# Tuning a minibinder against a bacterial peptidylprolyl isomerase

The target is a bacterial peptidylprolyl isomerase, or possibly one domain of it.

Target sequence: MLLQLPLIQLETSKGSLDLVLFEDELPNTTACLLNLVEQGFFNGTRFGGPSPDLRLNFGRDIQGMGAGFHIPLEFPRKLSYDAPGMLGLAGTGEDNGSEFFLSREALPHLDGLLPLVGRTVRGLAVLAQLESGDTLKSAMVLQKRGHAYDFYQEITKNTRVALSRT

Starting 68-residue binder: SPPRYSLSEEERRRLRRAIQEHRDELREALAEDDRDFVRRLLRQYGLDVDEEDRFQFVYRILRDILMQ

Modelled complex:
């Protein structure tokens, strides 16, 4: 079953992380993340967030802007932020589709409040060394299933002019 | 004794609804440390936050989620 789940790799300034995505439990959030990875959205962005000792956020550009869309929050019942390296959707607002985080410790108080979409399967030592401001050099899909990954999204009113020119 | 500072599934559903419907108002109230507003909103959504320790637990969760 794990061999059938999508895997992505984050190449960071401190090394690489491999993440498995819980497609069966969060199909829309998984498809969103895979599409952003394939579009190169995360390439050259930086890790950050207001609580870097607890979790590291990624998926906002240098100007603090997301990808310009909202996705609905998916809350399956049996997933828990019970370890470091859990991957969650960080945003709850109108431009939430591209901001994610990696936990640095167990954060069970977030269970059922931020969608838990995956976990680290390789590179926890890299995560332990990451700091706010470190570079997410690239993200790539290592494997995914053989179906289309369309997903539901709502475009936000905050679409940047630079995004509209591509 | 078990920690009184966990959320039941029903409490999580209610908190999710409050966050979804009032995200910007909650972010503003948290930034201003407007505890009275936050407590009233949580009560409107059926969360039992009369006890101060319980309120502080839920308040910290909201800060963790909403203060980017």
């Amino acid at each position: 079953m794990l061999l059938q789940l999508p895997l992505i790799q984050l190449e960071t300034s401190k090394g690489s992380l491999d993440l498995v995505l819980f497609e069966d439990e969060l199909p829309n959030t998984t498809a969103c993340l895979l599409n952003l990875v394939e579009q190169g959205f995360f390439n050259g962005t930086r890790f950050g967030g207001p609580s870097p000792d607890l979790r590291l956020n990624f998926g906002r550009d240098i100007q603090g802007m997301g990808a310009g869309f909202h996705i609905p929050l998916e809350f399956p019942r049996k997933l828990s932020y019970d370890a470091p390296g859990m991957l969650g959707l960080a945003g709850t607002g109108e431009d939430n589709g591209s901001e994610f985080f990696l936990s640095r410790e167990a954060l069970p108080h977030l269970d059922g409040l931020l969608p838990l979409v995956g976990r680290t399967v390789r590179g926890l030592a890299v995560l332990a060394q990451l700091e706010s401001g470190d570079t997410l050099k690239s993200a790539m899909v290592l494997q995914k299933r053989g179906h289309a990954y369309d997903f539901y999204q709502e475009i936000t009113k905050n679409t940047r002019v630079a995004l509209s020119r591509t | 004794s078990p920690p009184r500072y966990s959320l039941s599934e029903e409490e999580r559903r209610r908190l999710r609804r409050a966050i979804q419907e009032h995200r910007d108002e909650l972010r503003e109230a948290l930034a201003e440390d407007d505890r009275d507003f936050v407590r009233r909103l949580l009560r409107q959504y059926g969360l039992d936050v009369d006890e101060e320790d319980r309120f502080q637990f839920v308040y910290r969760i909201l800060r963790d989620i909403l203060m980017q």

The target site is mostly loops, including Phe75, Arg77, Thr92, Gly93 and Asp111 through Leu114, with Arg55 and Asn57 on strands and His109 and Leu110 in a helix. The binder meets it with helices 1 and 3.

All structures and outcomes here are computed predictions, not laboratory results. Each trial places substitutions in the parent, the best binder so far.

## Trial 1

Problem: With R12K+L66K, would predicted binding suffer?

Solution: Yes, it weakens, and the parent stays. Binder Arg12 hydrogen-bonds to the backbone of target Asp111, while Leu66 grazes target Thr92. The variant has no reliable pose, so neither lysine's role can be read.

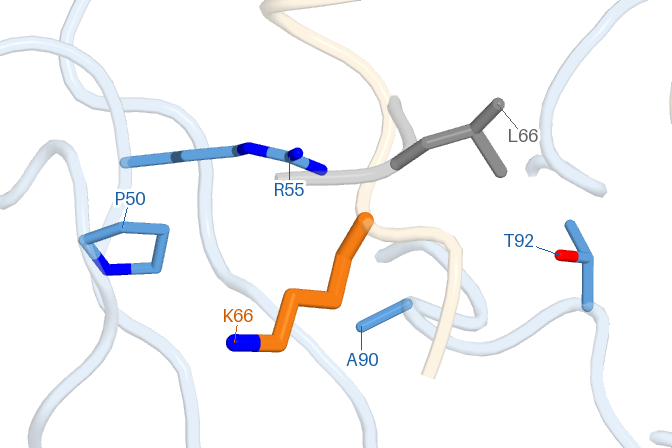
L66K, overlaid on the parent's pose near target Thr92, with the old side chain gray, the new orange and target residues blue. Only one of the repeated predictions is pictured each time, with dashes for its possible hydrogen bonds; only those that persist from model to model count as bonds in the text.

## Trial 2

Problem: Should we worry about E9Q+R12H+D64W+Q68N?

Solution: Yes, predicted binding worsens greatly, with no dependable pose. Binder Glu9 forms a salt bridge with target Arg77, and Asp64 hydrogen-bonds to target His109. Removing both charges along with Arg12 may cost too many polar contacts.

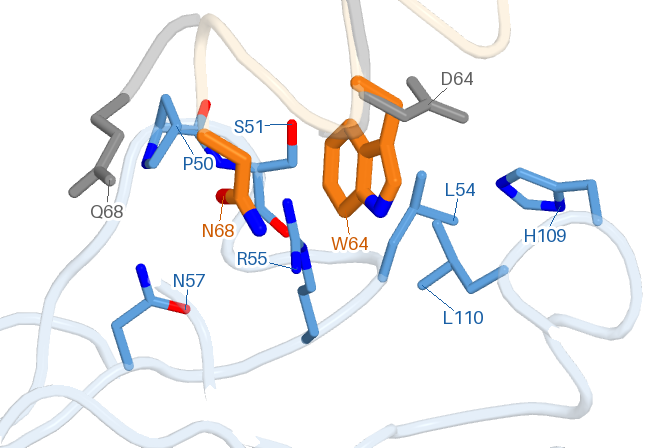
D64W+Q68N, overlaid on the parent's pose near target Arg55, Asn57 and His109.

## Trial 3

Problem: Is E9H+L15P a predicted gain in affinity?

Solution: No, modelled affinity falls and the pose is uncertain. Binder Leu15 rests against target Leu113. Proline lacks a backbone NH and may distort helix 1, though losing Glu9's charge could also matter.

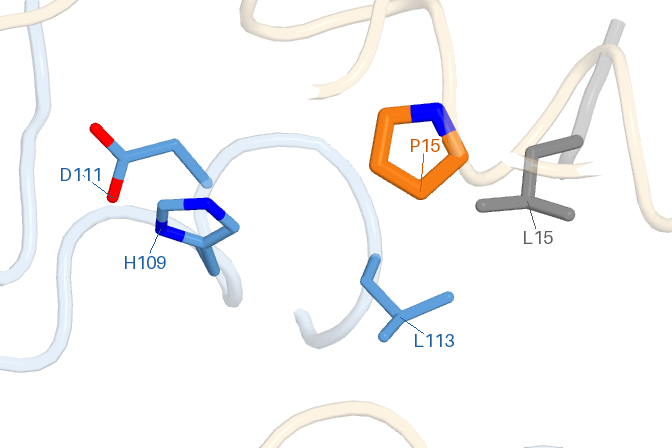
L15P near target Asp111 and Leu113.

## Trial 4

Problem: Would R13Q+D64I disrupt modelled binding?

Solution: Yes, it weakens, without a settled pose. Glutamine removes binder Arg13's positive charge near target Arg77, which ought to ease repulsion. That casts suspicion on Ile64, whose side chain cannot hydrogen-bond to target His109.

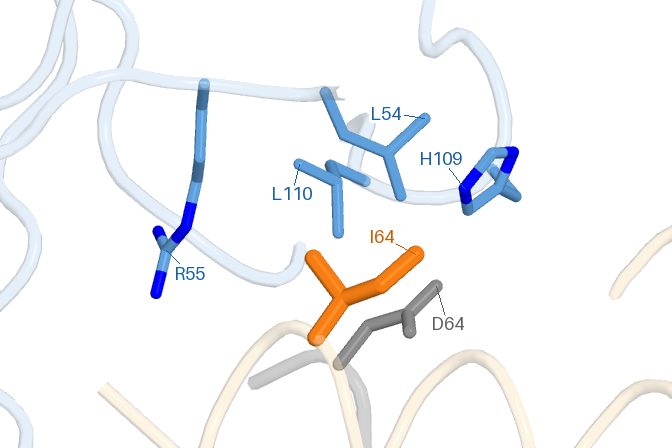
D64I near target Arg55 and His109.

## Trial 5

Problem: Is predicted binding impaired by L7V+R23Q+D64V+I65A?

Solution: Yes, severely, and no trustworthy pose emerges. Binder Ile65 nestles against target Leu110, Leu113 and Leu114, a patch alanine is probably too small to cover. Asp64 and Arg23, which lies against target Thr92 and Gly93, are replaced too, confounding the cause.

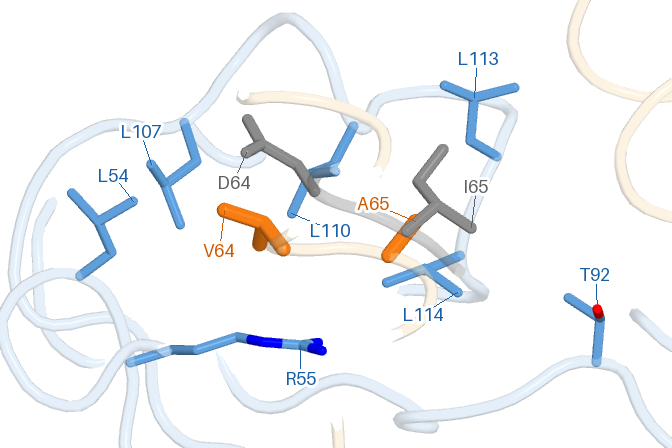
D64V+I65A near target Arg55, Leu110, Leu113 and Leu114.

## Trial 6

Problem: Does E9D+D64P give a stronger predicted partner than the parent?

Solution: No, a far weaker one, with an unresolved pose. Asp9 keeps the binder's charge but shortens its reach. Pro64 may bend helix 3 just where its backbone hydrogen-bonds to target Arg55.

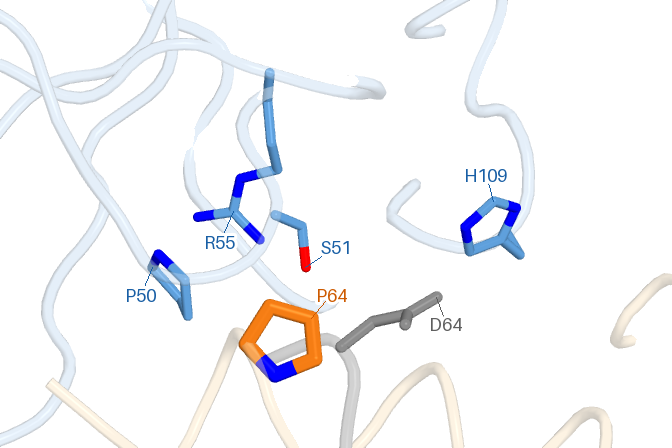
D64P near target Arg55 and His109.

## Trial 7

Problem: If we make R23Q+I65Y, does predicted binding suffer?

Solution: Yes, heavily, and the pose is unreliable. Binder Tyr65 brings a broad ring and a hydroxyl that may fit the target's leucines poorly. Gln23 also accompanied Ala65, however, so it could contribute to both losses.

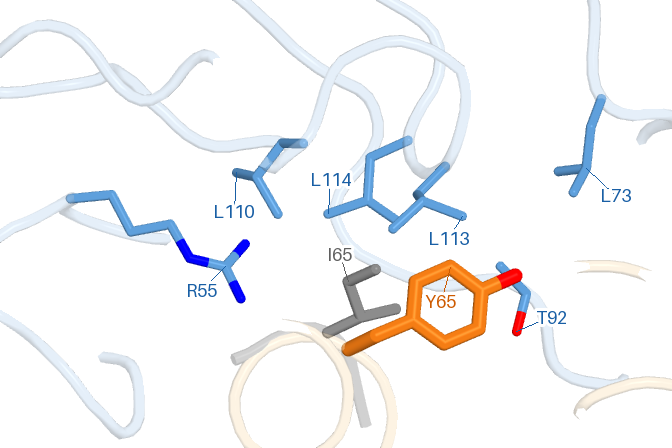
I65Y near target Leu110, Leu113 and Leu114.

## Trial 8

Problem: Is R13E+D64R+I65V+Q68H cause for concern?

Solution: Yes, predicted binding drops steeply, leaving no credible pose. Binder Glu13 could attract target Arg77, but Arg64 puts positive charge near target Arg55, and Val65 offers the leucine patch less surface. These costs plausibly outweigh any benefit.

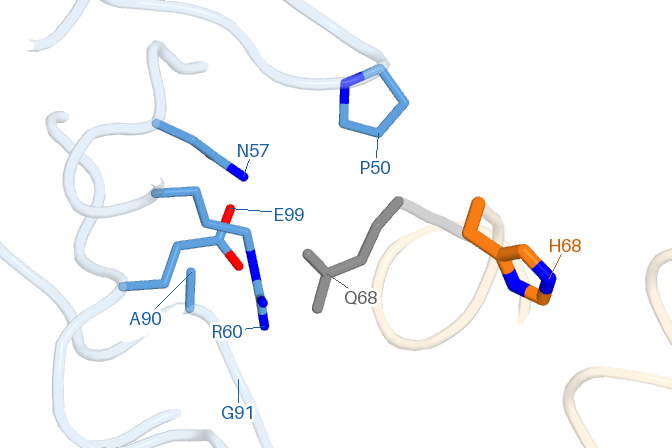
Q68H, overlaid on the parent's pose near target Pro50, Asn57 and Ala90.

## Trial 9

Problem: Does I61R+M67F raise predicted affinity?

Solution: No, it lowers it sharply, and the binder cannot be placed reliably. Binder Ile61 sits against target His109, where a long, charged arginine may fit badly. Met67 only brushes target Pro50, and phenylalanine's effect is unclear.

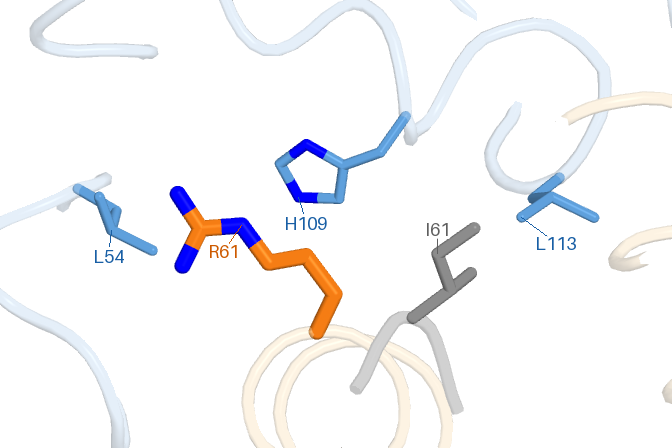
I61R near target His109 and Leu113.

## Trial 10

Problem: Would R23H+Q68N disrupt modelled binding?

Solution: No, it enhances it, and this variant replaces the starting design as parent. Like arginine, binder His23 lies against target Thr92 and Gly93, but it adds hydrogen bonds to Thr92 and the Gly93 backbone. Binder Asn68, like glutamine, only skims target Pro50, Asn57 and their neighbors. Histidine therefore seems the likelier contributor, though it is not tested alone.

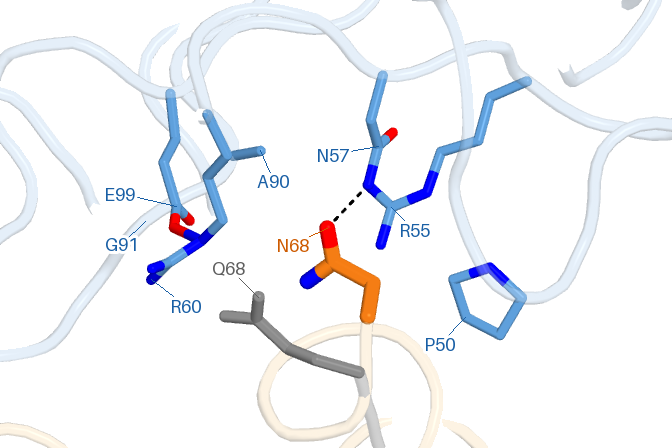
Q68N near target Pro50, Arg55, Asn57 and Ala90.

## Trial 11

Problem: Is predicted binding impaired by R12F+D34S?

Solution: Yes, badly, with no firm pose. Phenylalanine cannot reproduce binder Arg12's hydrogen bond to target Asp111, and its rigid ring may suit that loop poorly. Binder Asp34 has no stable target contact, though replacing it could affect folding.

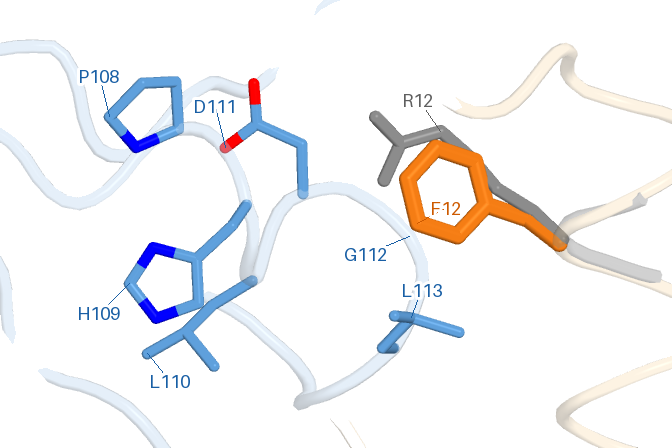
R12F, overlaid on the parent's pose near target Asp111, Gly112 and Leu113.

## Trial 12

Problem: Does A29I+L66F make a stronger predicted partner?

Solution: No, a much weaker one. Binder position 29 remains out of steady contact, and Phe66 grazes target Thr92 just as leucine does. These contacts do not explain the loss.

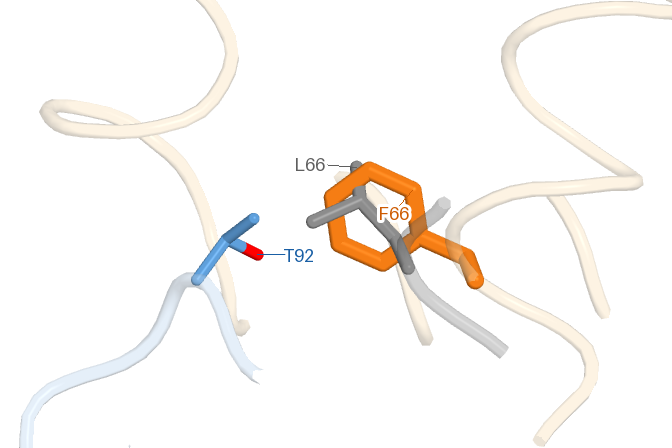
L66F near target Thr92.

## Trial 13

Problem: With R16E+E25N+E32N+M67F, would predicted binding suffer?

Solution: Yes, greatly, and the pose becomes uncertain. Binder Arg16 lies against target Phe75 and hydrogen-bonds to the Gly112 backbone. Glutamate is shorter and cannot donate such a bond. The other replaced residues have little or no target contact, making Glu16 the main suspect.

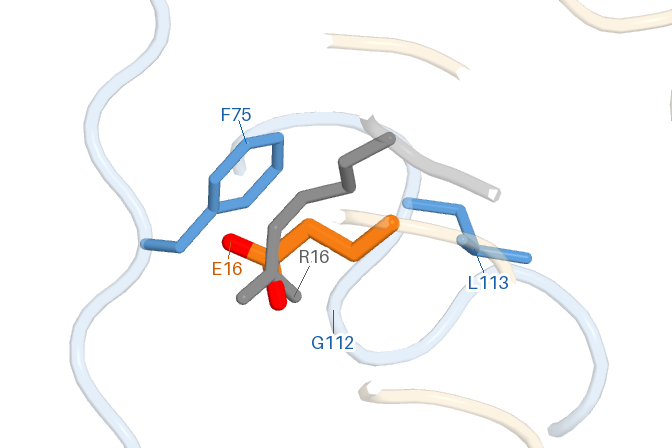
R16E near target Phe75, Gly112 and Leu113.

## Trial 14

Problem: Should F57H+I61T worry us?

Solution: No, predicted binding improves, and both substitutions join the parent. Binder Thr61 keeps isoleucine's packing against target His109, which binder His57 now touches lightly, whereas phenylalanine made no steady contact. Modest polarity may suit this histidine, but the two effects cannot be separated.

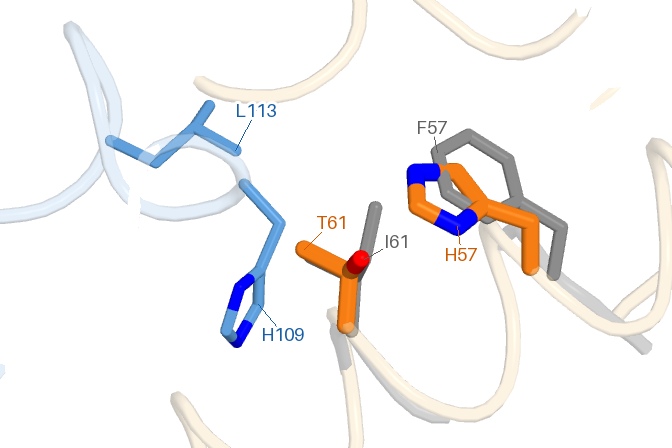
F57H+I61T near target His109 and Leu113.

## Trial 15

Problem: Is R16E+I65M a predicted gain in affinity?

Solution: No, it is a large loss, without a dependable pose. Binder Glu16 again removes the donor to target Gly112. Met65 stays hydrophobic, but may match the target's leucines less well than branched isoleucine.

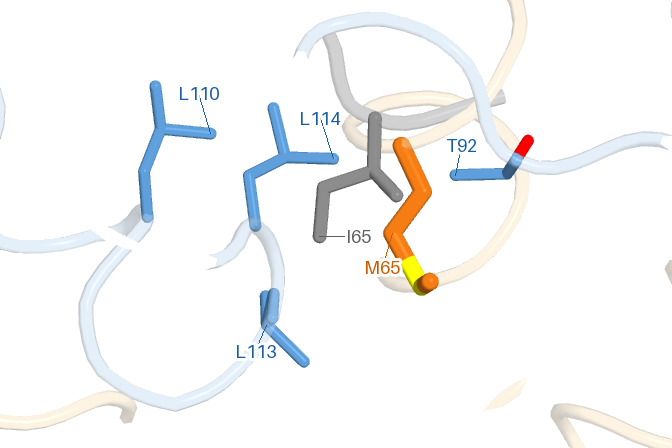
I65M near target Leu110, Leu113 and Leu114.

## Trial 16

Problem: Would H23T+H57L disrupt modelled binding?

Solution: Yes, severely. Binder Thr23 hardly reaches target Thr92 and Gly93 and loses histidine's hydrogen bonds, while Leu57 loses the touch on target His109. Binder Ile19 now packs against target Thr92, apparently without compensating.

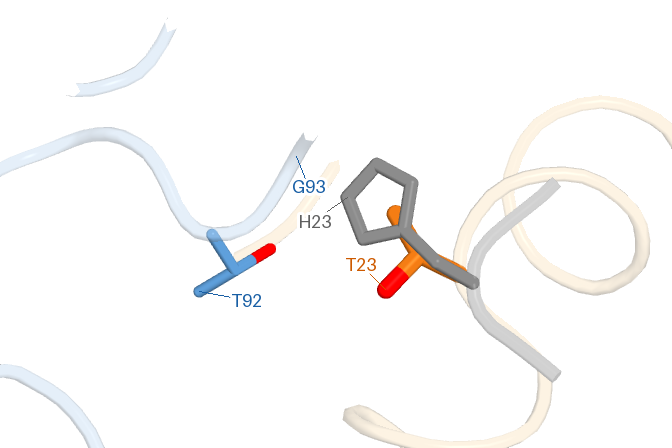
H23T near target Thr92 and Gly93.

## Trial 17

Problem: Is predicted binding impaired by R12I+I19R+R63A+M67L?

Solution: Not at all; it improves, and all four enter the parent. Binder Ile12 trades the hydrogen bond to target Asp111 for packing against target Gly112 and Leu113, so that bond is dispensable here. Where Ile19 only grazed target Thr92, binder Arg19 packs against it and hydrogen-bonds to the target's Leu113 backbone. Binder position 63 still has no steady contact, and 67 still brushes target Pro50. Ile12 and Arg19 are the probable contributors.

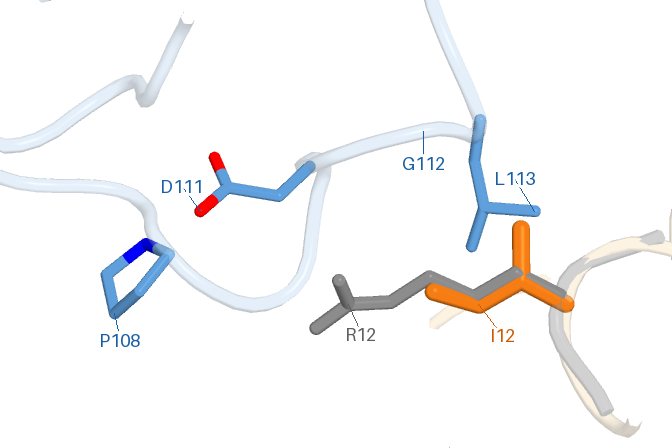
R12I near target Asp111, Gly112 and Leu113.

## Trial 18

Problem: Does E9L+L15F give the target a stronger predicted partner?

Solution: No, a weaker one. Binder Phe15 packs against target Leu113, as leucine does. Leu9 loses Glu9's now faint contact with target Arg77, and binder Arg13 comes close to that like charge, so repulsion may contribute.

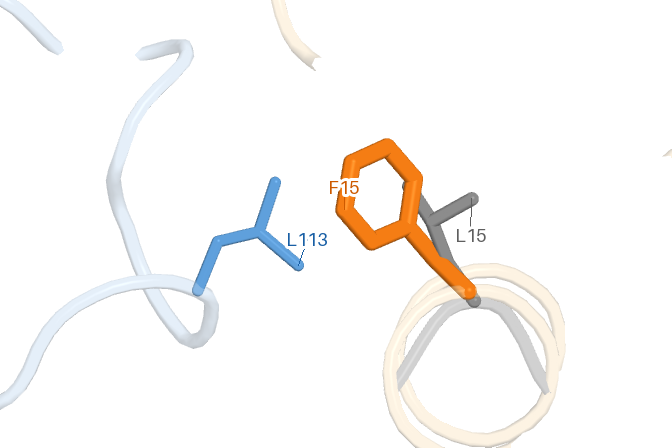
L15F near target Leu113.

## Trial 19

Problem: If we make R19F+D64Y, does predicted binding suffer?

Solution: Yes, greatly, so the parent stays. Binder Phe19 packs against target Thr92 and Leu113 but loses the backbone hydrogen bond. Tyr64 keeps its backbone bond to target Arg55 and packs against target Ser51, Leu54, Arg55 and Leu110. However, it gives up Asp64's salt bridge with Arg55 and hydrogen bond to His109. Added packing seems a poor exchange for these polar contacts.

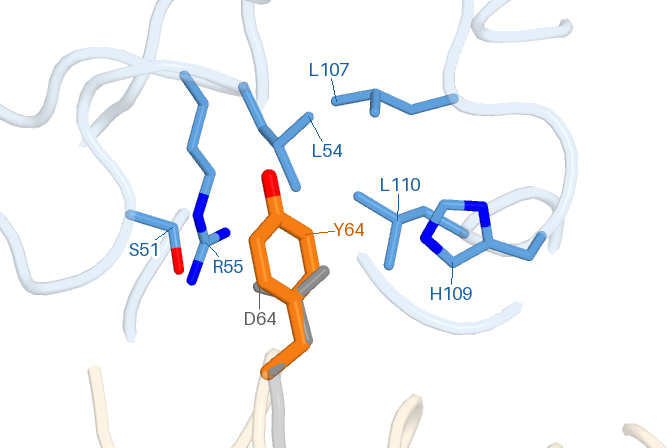
D64Y near target Leu54, Arg55, His109 and Leu110.

## What this target wants

The best design comes from trial 17 and carries R12I+I19R+R23H+F57H+I61T+R63A+M67L+Q68N. It is predicted to bind far better than the start, with a confidently modelled interface.

Final binder: SPPRYSLSEEEIRRLRRARQEHHDELREALAEDDRDFVRRLLRQYGLDVDEEDRFQHVYRTLADILLN

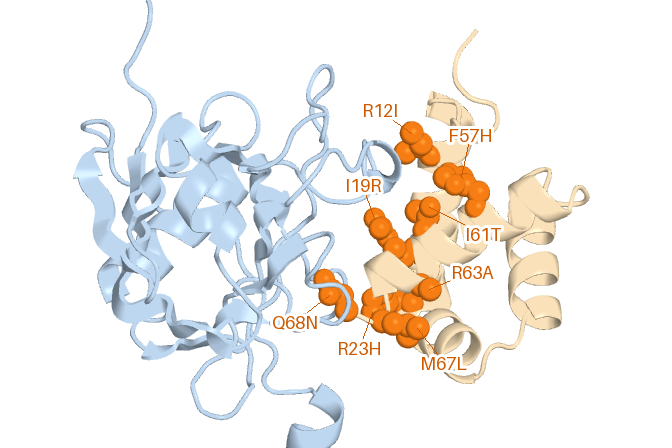
The whole final complex, with the target pale blue, the binder pale orange and side chains differing from the start as orange spheres.

The predictions favor aliphatic side chains on the target's leucine patch: binder Ile12 and Leu15 against Leu113, and Ile65 against Leu110, Leu113 and Leu114. Around it, they favor hydrogen-bond donors for the target's loops: binder Arg16 for Gly112, Arg19 for Leu113, and His23 for Thr92 and Gly93.

On helix 3, they favor acidic Asp64 for target Arg55 and His109, and compact Thr61 against His109. In the final model, the binder's terminal Asn68 also packs against target Pro50 and hydrogen-bonds to target Asn57.

They disfavor helical prolines, glutamate at binder position 16, and replacing Asp64 or Ile65; every variant with such a change fares worse. Because substitutions always come in groups, each single-position preference remains an inference.